Researcher: The target is a Barstar family protein from Streptomycetaceae, possibly a single domain of it, with this sequence: MTAEVLPVELLLRNLKFRPSMFFLDGSFAQYVAFFSGFGVSSEAAEVPFLDGFAEWIAAHARSGHNLTWPTLVLRSIWPEWNGSVSDWSKLDSISDKHAVRVLFELLAAFKGIDPGVLGLATDGTP

The starting design is a 63-residue minibinder: SELARRALEAVKSEEDFKRFLTDNINDITDYELAFVIGAYIQYNGGLPKEIKDLIKELLKKRR

How does it sit?

Modeller: Mainly through its third helix. Binder Tyr31 nestles among target Leu11, Phe22, Phe34 and Phe38, and binder Ala34 meets the last two. Binder Phe35 covers the target's loop residues Phe23 and Leu24, while binder Ile37 and Ile41 lie along the target helix running through Ser36 to Ser41. All structures and binding outcomes here are computed, with nothing measured. Each step is compared with the template, the best design so far.

Researcher: Is Tyr31Ser with Gly38Lys predicted to enhance affinity, leave it alone or harm it?

Modeller: Harm it severely, and no reliable pose emerges. Serine probably leaves the hydrophobic pocket around binder Tyr31 empty. Lysine also adds bulk where binder Gly38 skims target Ala33 and Gly37, so either mutation could be responsible.

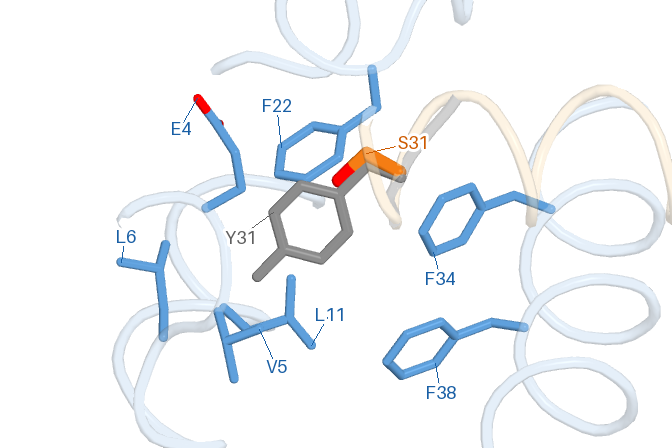
Tyr31Ser near target Leu11, Phe22, Phe34 and Phe38, overlaid on the template's pose, with the old side chain gray, the new one orange and target residues blue. In every panel, a dashed line is a polar contact in that particular model; the text counts only contacts that most of the models share.

Researcher: Should I prioritize Leu33Thr with Ile41Asn?

Modeller: No, predicted binding falls. Binder Leu33 and Ile41 rest against target Ser41 and Ser36, which their smaller, polar replacements only graze. Binder Phe35 and Val36 gain contacts, but Leu59 loses target Ala45. Nonpolar coverage seems useful even over these serines.

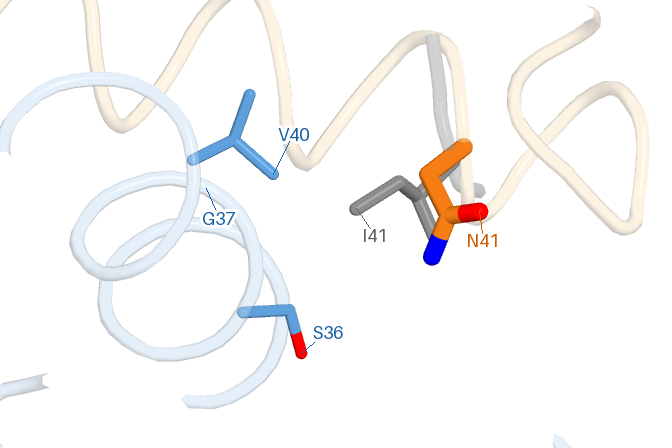
Ile41Asn beside target Ser36, Gly37 and Val40.

Researcher: Can Tyr31Leu with Ile55Leu be regarded as beneficial?

Modeller: No, the pair is predicted to be very detrimental, leaving the pose uncertain. Binder Ile55 only brushes target Val40 and Ala44, so I suspect position 31. Leucine is hydrophobic, but lacks tyrosine's reach and flat ring for meeting the target's phenylalanines.

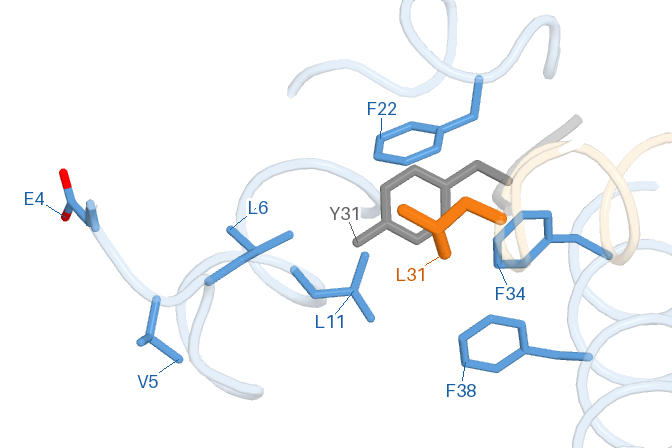
Tyr31Leu with target Leu11, Phe22, Phe34 and Phe38.

Researcher: How would you classify Phe35Tyr with Gln42Ala?

Modeller: As strongly detrimental in the prediction, with no dependable placement. Binder position 35 gains a hydroxyl beside nonpolar target Phe23 and Leu24. Alanine also cannot supply binder Gln42's side-chain hydrogen bond to the backbone of target Ala29. Either could be costly.

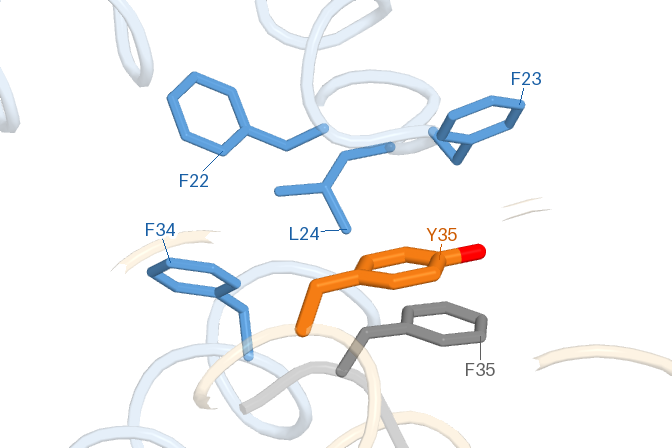
Phe35Tyr near target Phe22, Phe23, Leu24 and Phe34.

Researcher: Does Tyr31Thr with Ile41His deserve priority?

Modeller: No, expected binding drops sharply, and the pose is unresolved. Threonine is probably too short to fill the aromatic pocket as binder Tyr31 does, while histidine puts a polar ring where binder Ile41 covers target Ser36.

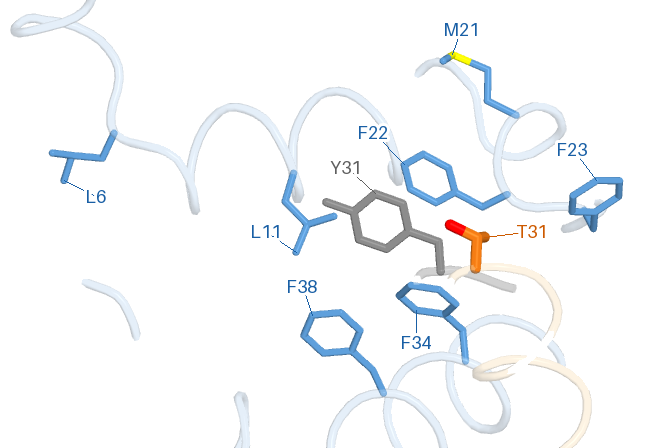
Tyr31Thr with target Leu11, Phe22, Phe34 and Phe38.

Researcher: Would Ala34Leu with Leu59Ile help engage the target?

Modeller: No, the predicted loss is large, with no trustworthy pose. Binder Ala34 already touches target Phe34 and Phe38, so leucine may not fit. Isoleucine also moves the branch point of the side chain meeting target Ala44 and Ala45.

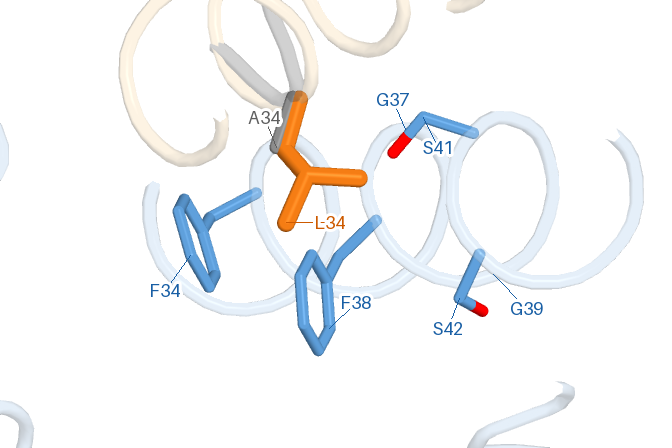
Ala34Leu near target Phe34, Gly37, Phe38 and Ser41, overlaid on the template's pose.

Researcher: Is Ile37Leu with Leu59Trp enhancing, neutral or detrimental?

Modeller: Highly detrimental by prediction, and the binder cannot be placed reliably. Binder Ile37 fits against target Gly37, Val40 and Ser41, where leucine's different branching may sit badly. Tryptophan may also be awkward against the target alanines that binder Leu59 covers.

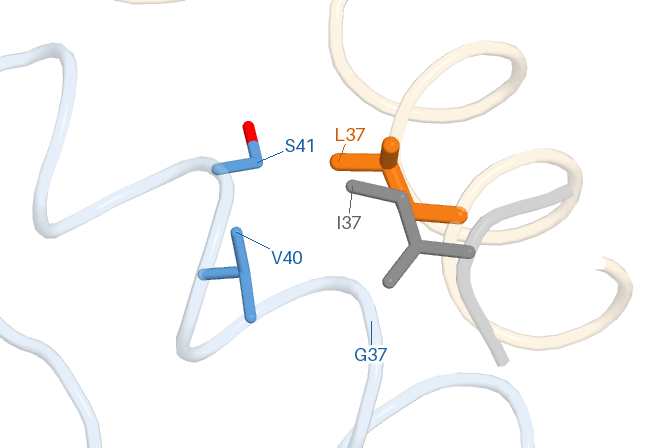
Ile37Leu against target Gly37, Val40 and Ser41.

Researcher: Should Ile41Leu with Leu47Tyr be high on my list?

Modeller: No, modelled binding is far weaker, without a credible pose. Binder Ile41 and Leu47 cover target Ser36 and Val40. Both replacements keep substantial nonpolar surface, which suggests that shape matters here too.

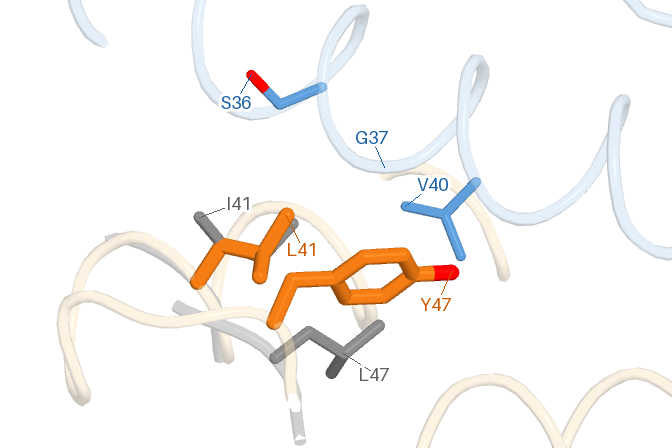
Ile41Leu and Leu47Tyr near target Ser36, Gly37 and Val40, overlaid on the template's pose.

Researcher: Is there any benefit in Ile37Val with Leu59Ala?

Modeller: No, predicted binding suffers badly, and no convincing complex forms. Both binder side chains shrink, probably thinning the coverage from target Gly37 to Ala45. These positions also changed together earlier, so their effects remain entangled.

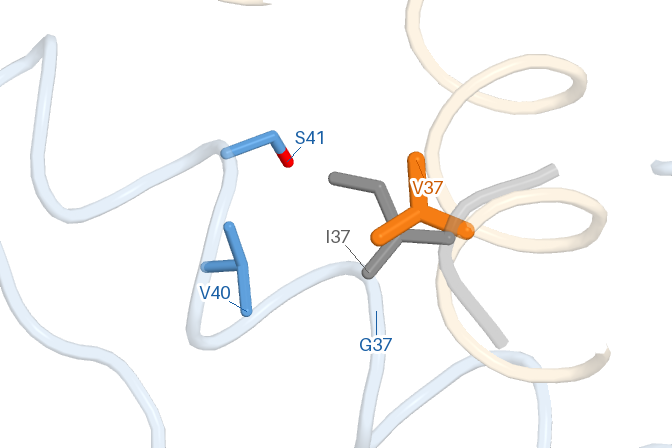
Ile37Val beside target Gly37, Val40 and Ser41.

Researcher: What class of effect do Glu15Asp and Asp30Met have together?

Modeller: Enhancing, according to the prediction, so this becomes the template. Binder Asp30 has no lasting target contact, whereas methionine reaches target Ser41. Position 15 stays off the interface with either residue. A flexible, uncharged side chain extending the contact surface is the likelier cause, though it is not isolated. In this template, binder Tyr31 also touches target Leu6 and hydrogen-bonds to its backbone.

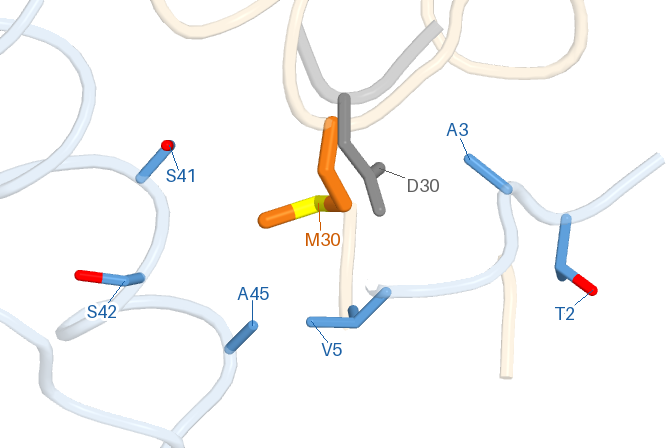
Asp30Met near target Val5, Ser41, Ser42 and Ala45.

Researcher: Should I favor Glu32Lys with Phe35Met?

Modeller: No, predicted binding declines. Binder position 32 still touches target Phe23, but Met35 leaves that ring for target Leu24, Ala33 and Phe34. Binder Ser1 loses Phe23 too, and Tyr31 loses its packing with target Leu6. The new contacts apparently do not compensate.

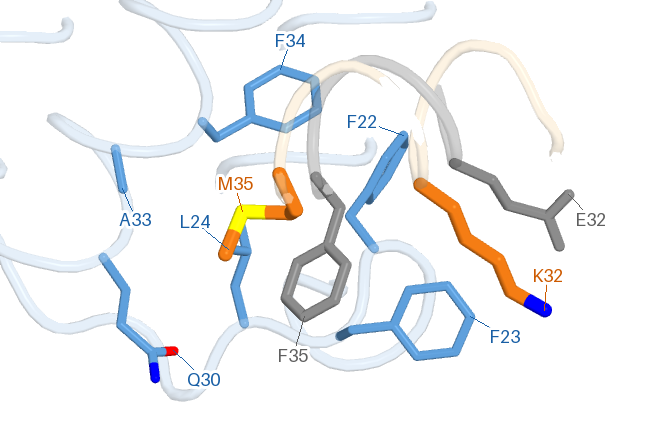
Phe35Met and Glu32Lys with target Phe23, Leu24, Ala33 and Phe34.

Researcher: Can Tyr31Phe with Ala34Asn be considered beneficial?

Modeller: No, it is predicted to do great harm, and the pose becomes unreliable. Phenylalanine keeps binder Tyr31's ring but lacks the hydroxyl that probably bonds to target Leu6. Asparagine brings a larger, polar group against target Phe34 and Phe38, so the hydroxyl's own value stays unknown.

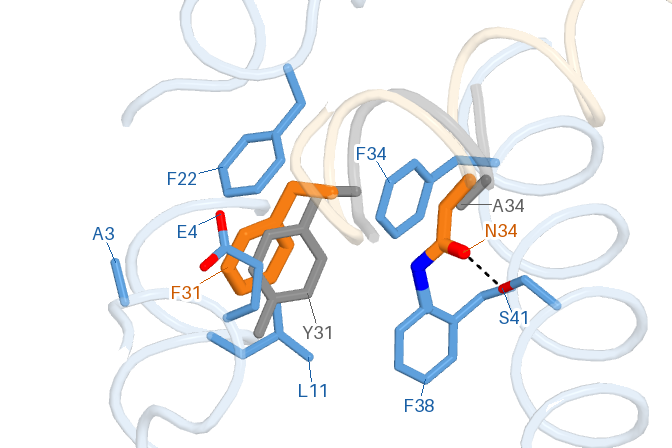
Tyr31Phe and Ala34Asn near target Leu11, Phe22, Phe34 and Phe38.

Researcher: How do you classify Thr29Ile with Ile55Arg?

Modeller: Detrimental to predicted affinity. The binder adopts a different pose, with Arg55 against target Phe23, whereas Ile55 lightly touches target Val40 and Ala44. Binder position 29 makes no persistent contact either way. A long, charged residue may disfavor the original arrangement.

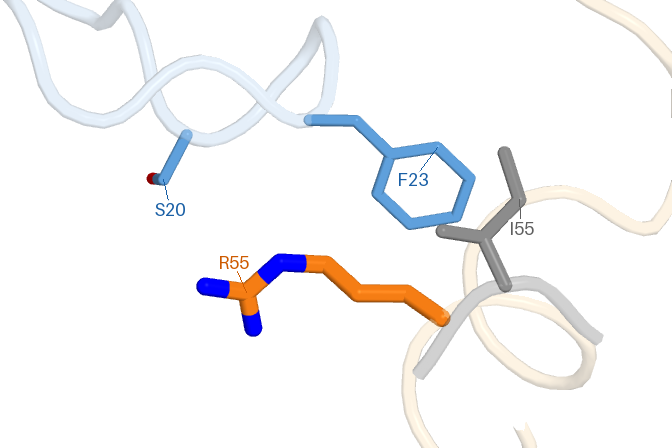
Ile55Arg near target Ser20 and Phe23, with the template overlaid on the new pose.

Researcher: Is Ala34Gly with Arg63Tyr one to prioritize?

Modeller: No, computed binding goes down. Without its methyl group, binder position 34 only skims target Phe34, Phe38 and their neighbors, and glycine may loosen the helix. Binder Tyr63 gains faint contact with target Thr2 and Ala3, and Met30 reaches target Ala45, apparently to little avail.

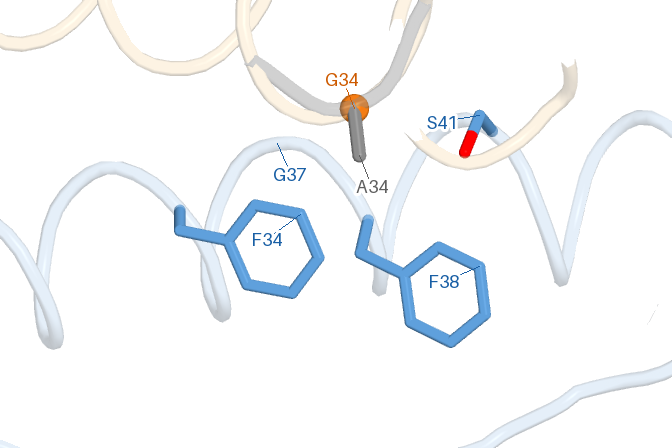
Ala34Gly beside target Phe34, Gly37, Phe38 and Ser41.

Researcher: Does Asn26Met with Phe35Ile benefit engagement?

Modeller: No, it is predicted to be detrimental. Binder Ile35 exchanges target Phe23 for Phe22 and Phe34, and position 26 loses a marginal contact with target Met1. Binder Met30 gains target Val5, but Glu32 loses target Phe23 and Tyr31 loses its packing with target Leu6. As with Phe35Met, uncovering Phe23 may be the cost.

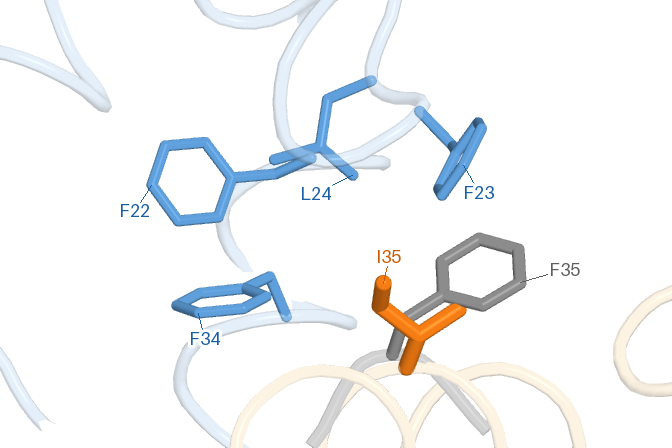
Phe35Ile with target Phe22, Phe23, Leu24 and Phe34.

Researcher: Is Leu3Phe with Val36Ala enhancing, neutral or detrimental?

Modeller: It enhances predicted affinity and becomes the template. Binder Leu3 makes no stable target contact, but phenylalanine reaches target Phe23, and binder Phe35 regains target Leu24. The added aromatic contact is a plausible cause. Binder position 36 has no regular target contact before or after, though alanine could help indirectly.

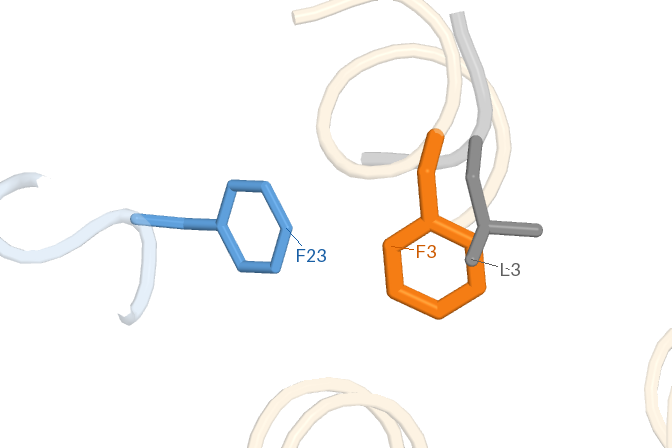
Leu3Phe beside target Phe23.

Researcher: Should I give priority to Glu32Lys with Ala34Pro?

Modeller: No, predicted binding falls steeply. Both binder positions keep their partners, target Phe23 for 32 and target Phe34 and Phe38 for 34. Binder Met30 loses target Ser41, and Phe35 loses target Leu24. Those losses hardly explain so large a drop. Proline may distort the third helix, though the charge reversal could contribute.

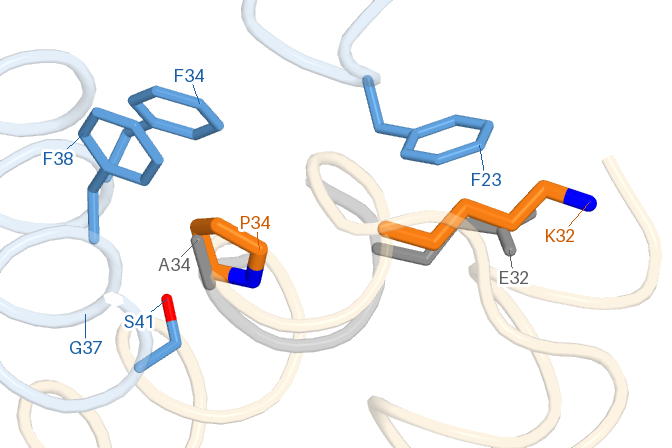
Ala34Pro and Glu32Lys near target Phe23, Phe34 and Phe38.

Researcher: Which design is best overall?

Modeller: The one carrying Leu3Phe, Glu15Asp, Asp30Met and Val36Ala. It is predicted to bind far better than the start, with a confidently modelled interface. Its sequence is: SEFARRALEAVKSEDDFKRFLTDNINDITMYELAFAIGAYIQYNGGLPKEIKDLIKELLKKRR

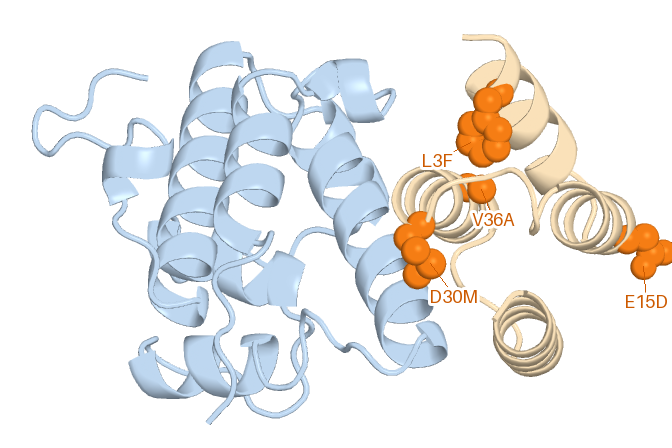
The final complex, with the target pale blue, the binder pale orange and side chains that differ from the start as orange spheres.

Researcher: What does this target want from a binder?

Modeller: The predictions favor a closely fitted hydrophobic helix, although mutations come in pairs, so individual preferences are inferences. They favor tyrosine at binder position 31 for the pocket formed by target Leu11, Phe22, Phe34 and Phe38, with alanine at binder position 34 as a small, helix-friendly neighbor. Target Phe23 appears to suit aromatic partners, supplied by binder Phe35 and Phe3.

Along the target's Ser36 to Ala45 stretch, the predictions favor binder Ile37 and Ile41, Leu33, Leu47 and Leu59, and Met30 at the edge. Binder Gln42, against target Ala33, also seems worth keeping. They disfavor shrinking these side chains or making the hydrophobic ones polar, putting bulk, glycine or proline at binder position 34, and pulling away from target Phe23. Even conservative swaps at the center appear risky, while both predicted gains keep that center intact and add a nonpolar contact at its rim.